Reading an antibody interface on a helix-turn-helix protein

The surface covered by this antibody Fv is a patch of helices and connecting loops on a helix-turn-helix domain-containing protein from Alloscardovia omnicolens. It mixes acidic, polar and hydrophobic side chains. Every structure and every effect on binding described here comes from computation, not from experiment.

Target sequence: MFNEEPHYELTVRRELSEFICTTTALMDSLVQHNQPERSSQNLLHEQRVQQLLNHIHTHFDETITLDSLAALISVSPSEVLRCFKAVIGLSPIRYVKNYRLHSAAHLLSDTDYPIRTVYEMCGFDDSSYFSKSFKEVYGKSPREYRSKQ

Starting antibody: VH: DVQLQESGPSLVKPSQTLSLTCSVTGDSISKKRWSWIRKFPGNRLEYMGFVTRGGVTFYNPSLKSRISITRDTSKNQYYLDLNSVTTEDTATYYCANGYLEYWGQGTLVTVSA VL: DIVLTQSPATLSVTPGNSVSLSCRASQSYSNYFHWYQQKSHESPRLLIKYASFLESGIPSRFSGSGSGTDFTLSINSVETEDFGMYFCQQYGFMFATFGGGTKLEIK

Predicted starting complex, target first:
Amino acid sequence: MFNEEPHYELTVRRELSEFICTTTALMDSLVQHNQPERSSQNLLHEQRVQQLLNHIHTHFDETITLDSLAALISVSPSEVLRCFKAVIGLSPIRYVKNYRLHSAAHLLSDTDYPIRTVYEMCGFDDSSYFSKSFKEVYGKSPREYRSKQ
Amino acid sequence: DVQLQESGPSLVKPSQTLSLTCSVTGDSISKKRWSWIRKFPGNRLEYMGFVTRGGVTFYNPSLKSRISITRDTSKNQYYLDLNSVTTEDTATYYCANGYLEYWGQGTLVTVSA
Amino acid sequence: DIVLTQSPATLSVTPGNSVSLSCRASQSYSNYFHWYQQKSHESPRLLIKYASFLESGIPSRFSGSGSGTDFTLSINSVETEDFGMYFCQQYGFMFATFGGGTKLEIK
């Protein structure tokens, strides 16, 4: 039963997104570089970004805007943008798009859902935009990606 | 503030279809995922299923042949239909957002002859 | 399939004392783990998100901790308004599951 490679060992960091694993490693690196001098403001800043990431990773199929993220942590949209870019290196909206694409790639590989179902589950509204965006990131159309596994 | 309110019959006969409405105010249902949950006598909670922003539905496997979740974005409502009910379906039914962060007040539905 | 086992089933406490409620998952998944309070004739109230994030408007005497398979809700200096049912919940993209609940009652 567990003689095959346990999928949780291989995919614990890749169930929804390899981008999650990369982002998590970046956060850990930033914490480690700052470990000798943690101020309450630095801890608050890191806690805010983690809260935004938790929300995005669980709610990415919903409409997400700078305003909705700002409301989540009770700060201005400008502050969301500033702190998220400083820690993650991308705008929150671009991060959401990349996370949606990675989640779609996971579903394309692991399920036989129709392409429309996949992109709708991941928060895309438009087939053409999804296919273009997916190809920009993965180098293949969604159908091509699925057929190669 | 987002508010959810369940409505529908409080009594349903066995073998009939239980039909409930969730009315949502303060947010558009077309922007989010929405769920149905029930609580049985004895305090057991069961996640029944959800509908995504795009209208795709997912159901608890134990209910898949009997459950349907639909919505009407023009009325900002979503619905639960549970077919072929038995007395074991007696429960308090809740609507909630898809990630169970805010809930309706719940409605008790009794399935009895 | 993830099963959440809450313990104890009932916890009797004198107001002013501190308590911890346990929830164990049958397998490790993530920190997408919530705690809820439910009082008689009310809907569940979200207390803690993502194992440890206190929801807005929840008193600071509540805290959550844990990861992997073991999660804890702690209430420092229980107040009379805290008595009721407590549920843990874990979810992923396509699933959600609840624990069986812990009843917190006056001793």

Residues are numbered sequentially along each chain, not by an antibody scheme. Each design is made from the current lead, the best design so far, which at first is the starting antibody.

If the antibody takes on heavy-chain Lys32→Asn and light-chain Tyr50→Arg, its engagement with the target is predicted to be greatly impaired. In the lead, the lysine rests against target Glu62, while the tyrosine lies on target Asn54 and hydrogen-bonds to target Thr58. The variant cannot be placed reliably on the target, so its contacts are unknown and neither mutation can be singled out. Both are dropped.

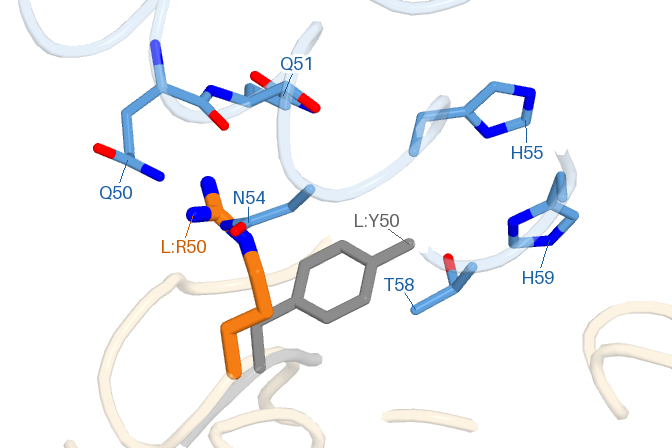
Light-chain Tyr50→Arg is laid onto the earlier pose near target Asn54 and Thr58, with the old side chain gray, the new one orange and target residues blue. Dashes in these pictures mark polar contacts in a single prediction; only those that persist from model to model count as bonds in the text.

Versus the current lead, the design with heavy-chain Lys32→Gln and light-chain Phe93→Met is predicted to bind far worse. The lysine on target Glu62 is again replaced, along with a ring that sits among target Leu16, Phe60, Asp61 and Met121. Flexible methionine may fill that largely hydrophobic site less well, but no dependable bound structure emerges to test the idea. The lead stands.

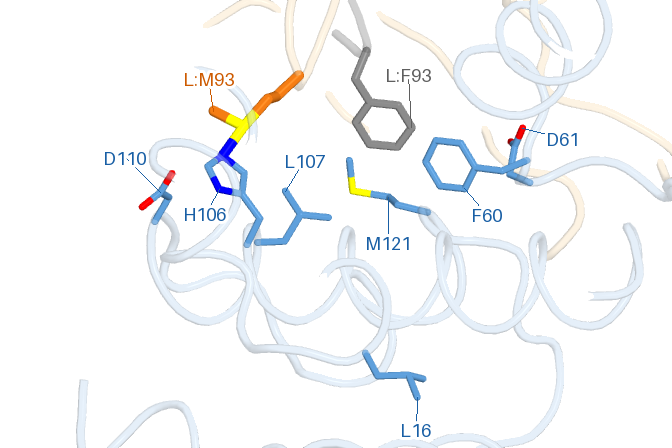
Light-chain Phe93→Met is shown with target Leu16, Phe60, Asp61 and Met121.

Following light-chain Tyr29→Gly and Tyr91→Leu, the antibody is expected to bind about as strongly as before. Light-chain position 29 has no steady target contact in either form, and leucine lies against target Thr58 as the tyrosine did, suggesting that this contact needs no aromatic ring. Light-chain Phe93 loses touch with target Asp61. The pair is not kept.

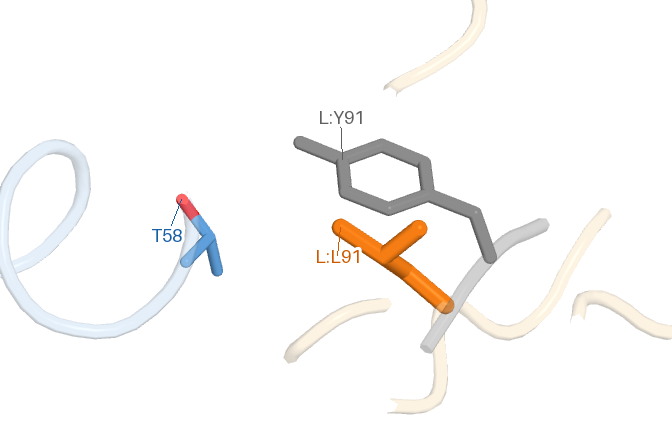
Light-chain Tyr91→Leu is shown beside target Thr58.

After heavy-chain Arg53→His and Tyr99→Asn, the antibody is predicted to bind more loosely. The arginine forms a salt bridge with target Asp125 and hydrogen-bonds to target Thr63 and the backbone of Asp61 and Gly123. Histidine instead hydrogen-bonds to target Asp125 and the Phe124 backbone, without a salt bridge. The tyrosine bonds to target Asp61 and the Thr58 backbone, whereas the shorter asparagine reaches only target His59. The antibody also shifts, losing backbone hydrogen bonds from heavy-chain Lys31 and Arg33. Either mutation could be responsible, and neither is retained.

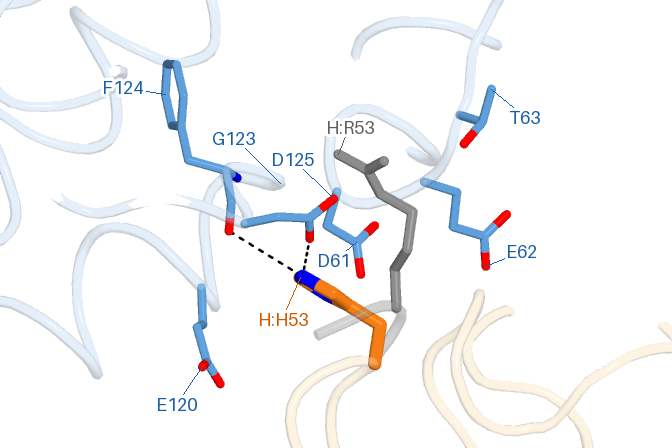
Heavy-chain Arg53→His is shown with target Asp61, Gly123, Phe124 and Asp125.

Under light-chain Tyr29→Trp and Tyr50→Gly, the computed affinity moves downward. Tryptophan gives position 29 a new contact with target Arg13, but glycine gives up the hydrogen bond to target Thr58 and only grazes Asn54. Light-chain Phe53 now meets that asparagine, while heavy-chain Lys31 loses its packing against target Thr63. The gains apparently fail to cover the losses, and the lead is unchanged.

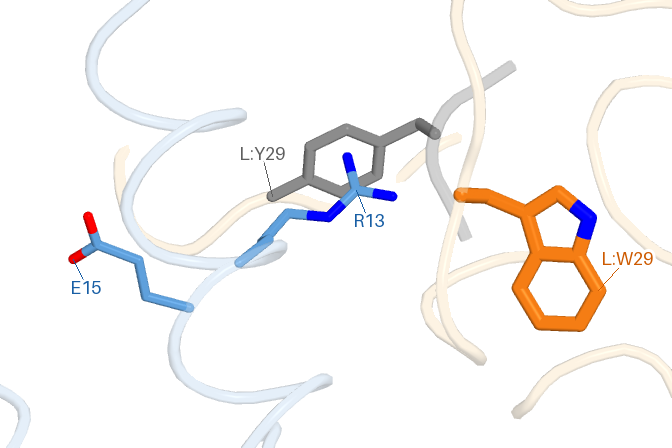
Light-chain Tyr29→Trp is shown with target Arg13 and Glu15.

With heavy-chain Arg33→Val in place, predicted binding is much weaker than for the current lead. The arginine forms a salt bridge with target Asp61, and its backbone hydrogen-bonds to target Glu62. Short, uncharged valine cannot supply that charge pairing, and the variant has no trustworthy placement. This lone mutation suggests that the arginine is an anchor, and the arginine stays.

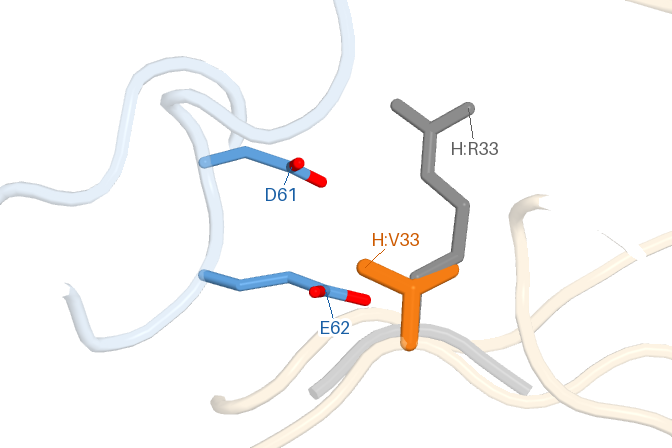
Heavy-chain Arg33→Val is laid onto the earlier pose beside target Asp61 and Glu62.

If the antibody takes on heavy-chain Arg53→Gln and light-chain Phe53→Ile, its modelled engagement is severely impaired. Neutral glutamine still touches target Glu62 and hydrogen-bonds to Thr63, but the links to target Gly123 and Asp125 vanish. Isoleucine gives up the ring's contact with target Gln51 and merely brushes Asn54. Heavy-chain Lys31 also lets go of target Thr63. The lost salt bridge is a plausible cause, though it is not isolated here. Both mutations are discarded.

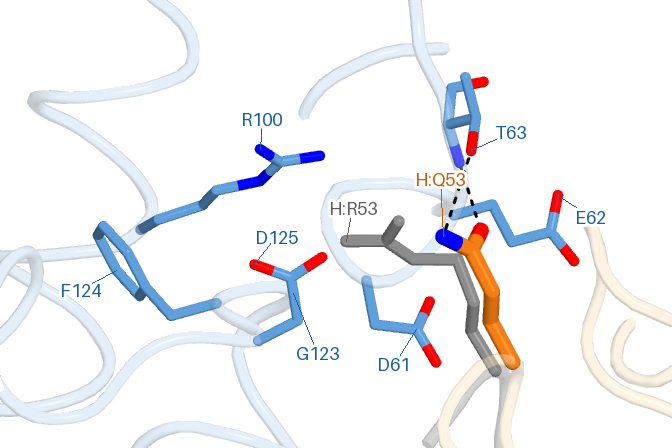
Heavy-chain Arg53→Gln is shown with target Glu62, Thr63, Gly123 and Asp125.

Versus the current lead, the design with heavy-chain Arg53→Lys is predicted to bind better. Lysine keeps the salt bridge to target Asp125 and the hydrogen bond to the Gly123 backbone, while shedding arginine's hydrogen bonds to target Asp61 and Thr63. In this model it also avoids a close approach to the positive target Arg100. Elsewhere, light-chain Tyr32 gains target Arg13, and light-chain Phe93 trades target Asp61 for Glu9. A smaller charged group may simply fit this acidic site better. This design becomes the current lead.

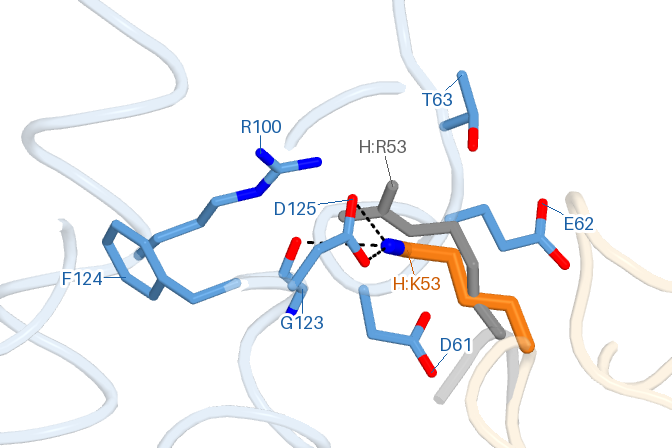
Heavy-chain Arg53→Lys is shown with target Asp61, Arg100, Gly123 and Asp125.

Following heavy-chain Lys31→Ile and light-chain Met94→Leu, the antibody is expected to bind about as strongly as before. Isoleucine keeps the packing and the backbone-to-backbone hydrogen bond with target Thr63, a bond that needs no particular side chain. Leucine stays on target Met121 but loses methionine's contacts with target Glu9 and Tyr113. The newly gained light-chain contacts with target Arg13 and Glu9 also go, at no evident net cost. Neither mutation is carried forward.

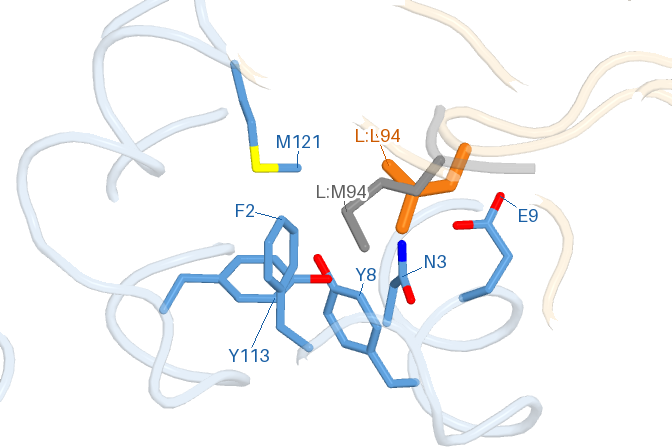
Light-chain Met94→Leu is shown with target Glu9, Tyr113 and Met121.

After heavy-chain Lys32→Gly, the antibody is predicted to bind far more loosely. Glycine hardly reaches target Glu62, on which the lysine rests. The effect spreads: heavy-chain Arg33 loses its backbone hydrogen bond to that glutamate, and heavy-chain Tyr99 loses its hold on target Thr58. The long, positive side chain may both suit the acidic surface and steady its neighbours, which would fit the earlier asparagine and glutamine designs too. The lysine stays.

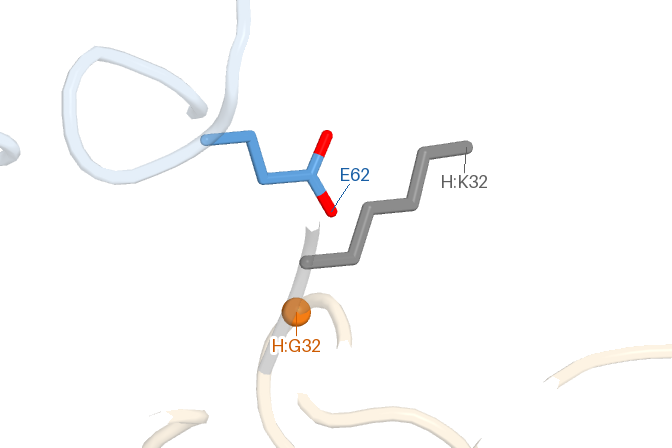
Heavy-chain Lys32→Gly is shown beside target Glu62.

Under heavy-chain Lys31→Glu, the computed affinity hardly moves. Glutamate preserves the backbone pairing and packing with target Thr63 and adds a hydrogen bond to it, while light-chain Tyr29 gains target Glu9. Since even charge reversal is tolerated, heavy-chain position 31 probably contributes mainly through its backbone. The lead remains as it is.

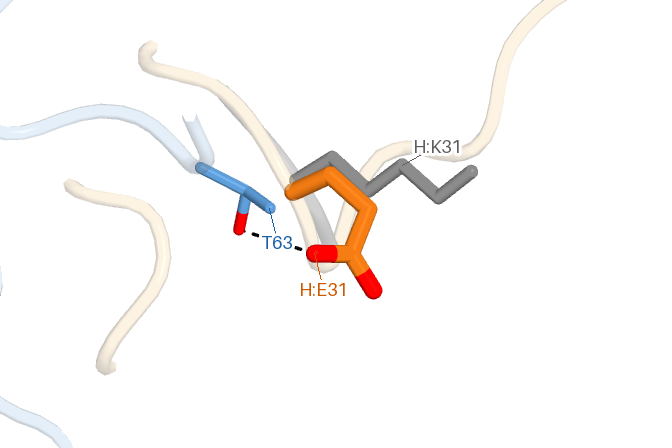
Heavy-chain Lys31→Glu is shown beside target Thr63.

With heavy-chain Gly54→Asn and Phe58→Ser in place, predicted binding is stronger than for the current lead. Where glycine only skims target Arg116 and Glu120, asparagine settles against Glu120 and hydrogen-bonds to target Asp125, as suits an amide among carboxylates. Serine abandons the ring's contacts with target Tyr113 and Met121 and just grazes target Met1 and Phe2. Heavy-chain Lys53 gains target Thr63 and light-chain Gln27 gains target Leu10, while light-chain Phe93 leaves target Glu9. The credit cannot be divided, and both mutations enter the new lead.

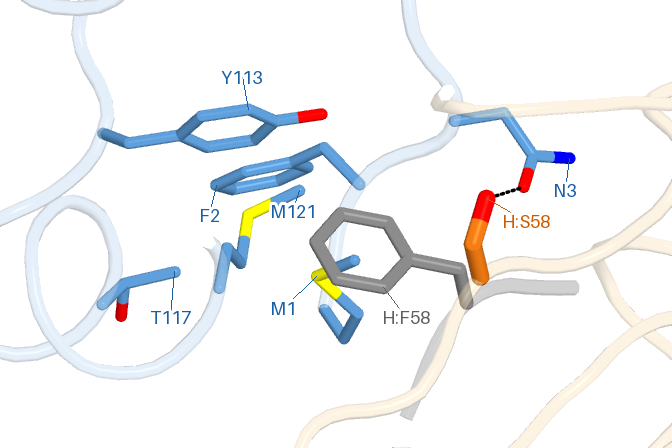
Heavy-chain Phe58→Ser is shown with target Met1, Phe2, Tyr113 and Met121.

If the antibody takes on heavy-chain Ser30→Pro and Val56→Phe, its engagement is expected to be impaired. Position 30 makes no steady target contact either way. Phenylalanine keeps valine's contact with target Met121 and exchanges target Met1 for Thr117. Light-chain Tyr91 gains target Thr58 as light-chain Tyr32 loses target Arg13. These contacts do not clearly explain the decline, although proline's rigidity or the ring's bulk might. Both mutations are dropped.

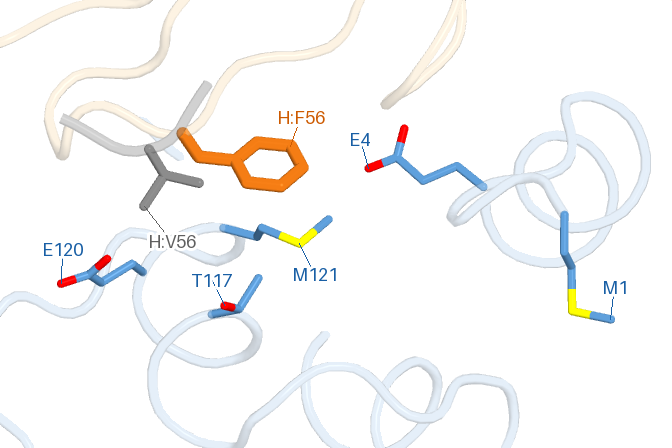
Heavy-chain Val56→Phe is shown with target Met1, Thr117 and Met121.

Versus the current lead, the design with heavy-chain Thr52→Asn and light-chain Tyr91→Leu is predicted to bind better. Threonine scarcely meets target Asp61, whereas asparagine hydrogen-bonds both to it and to the target Glu120 backbone, linking separate stretches of the target. Leucine lies against target Thr58, and the backbone hydrogen bond to target Arg13 passes from light-chain position 91 to Gly92. Light-chain Phe93 also reaches target Leu107. The leucine appeared earlier in a neutral pair, but on a different lead, so neither mutation is isolated. Both are carried forward.

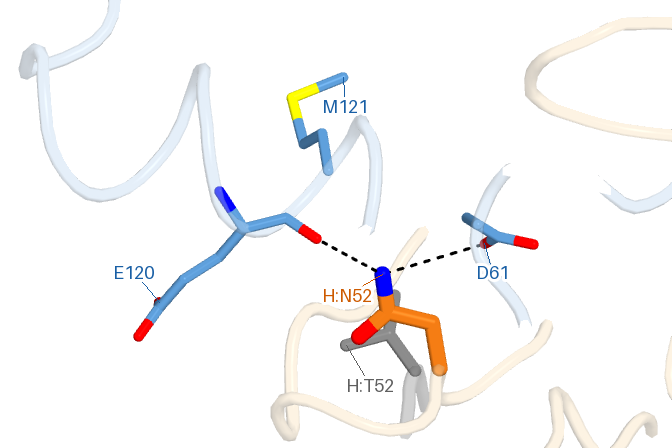
Heavy-chain Thr52→Asn is shown with target Asp61, Glu120 and Met121.

Following heavy-chain Arg33→Phe, the antibody is predicted to bind much more weakly. Phenylalanine offers bulk but cannot replace the salt bridge to target Asp61, and, as with valine, no reliable bound arrangement is found. Arginine's charge and hydrogen bonding therefore seem to matter more than size alone. The mutation is rejected.

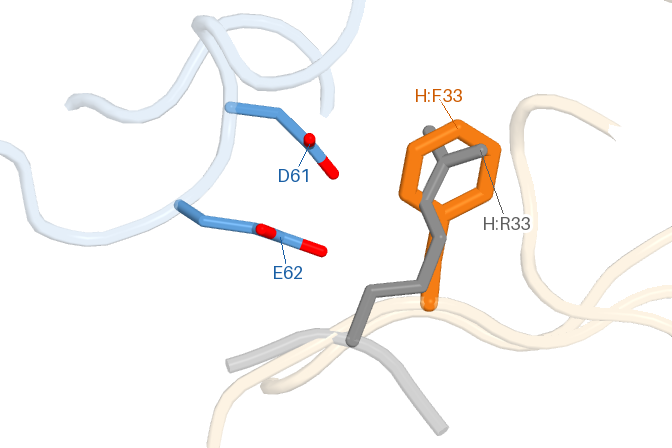
Heavy-chain Arg33→Phe is shown beside target Asp61 and Glu62.

The best design overall carries heavy-chain Thr52→Asn, Arg53→Lys, Gly54→Asn and Phe58→Ser, with light-chain Tyr91→Leu. It is predicted to bind far better than the starting antibody, and its interface is modelled with confidence.

Final antibody: VH: DVQLQESGPSLVKPSQTLSLTCSVTGDSISKKRWSWIRKFPGNRLEYMGFVNKNGVTSYNPSLKSRISITRDTSKNQYYLDLNSVTTEDTATYYCANGYLEYWGQGTLVTVSA VL: DIVLTQSPATLSVTPGNSVSLSCRASQSYSNYFHWYQQKSHESPRLLIKYASFLESGIPSRFSGSGSGTDFTLSINSVETEDFGMYFCQQLGFMFATFGGGTKLEIK

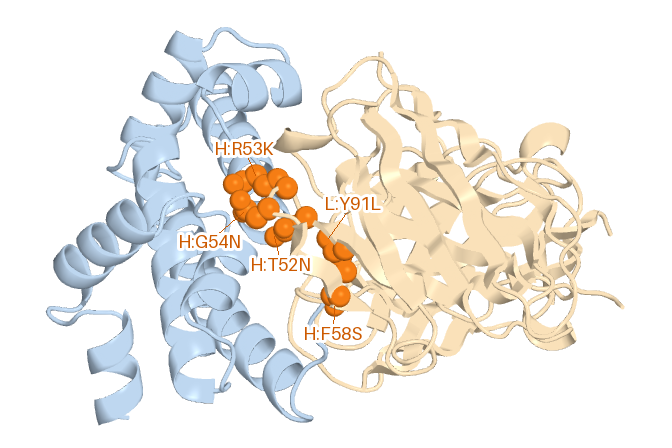
The whole final complex is shown with the target pale blue, the antibody pale orange and the side chains that differ from the start as orange spheres.

The predictions favor a binder that meets the target's acidic loops with positive charge: heavy-chain Arg33 at target Asp61, heavy-chain Lys32 at target Glu62, and lysine in preference to arginine at heavy-chain position 53, facing target Asp125. Single mutations support each of these choices. Paired mutations suggest, less firmly, asparagines at heavy-chain positions 52 and 54, tyrosines at heavy-chain 99 and light-chain 50 around target Thr58, and light-chain Phe93 on the hydrophobic patch of target Phe60, Leu107 and Met121. Heavy-chain position 31 accepts varied side chains, and the best design needs no ring at heavy-chain 58 or light-chain 91. The predictions argue against removing the positive charge at heavy-chain 32, 33 or 53 and, more tentatively, against replacing those tyrosines or combining proline at heavy-chain 30 with a bulky ring at 56.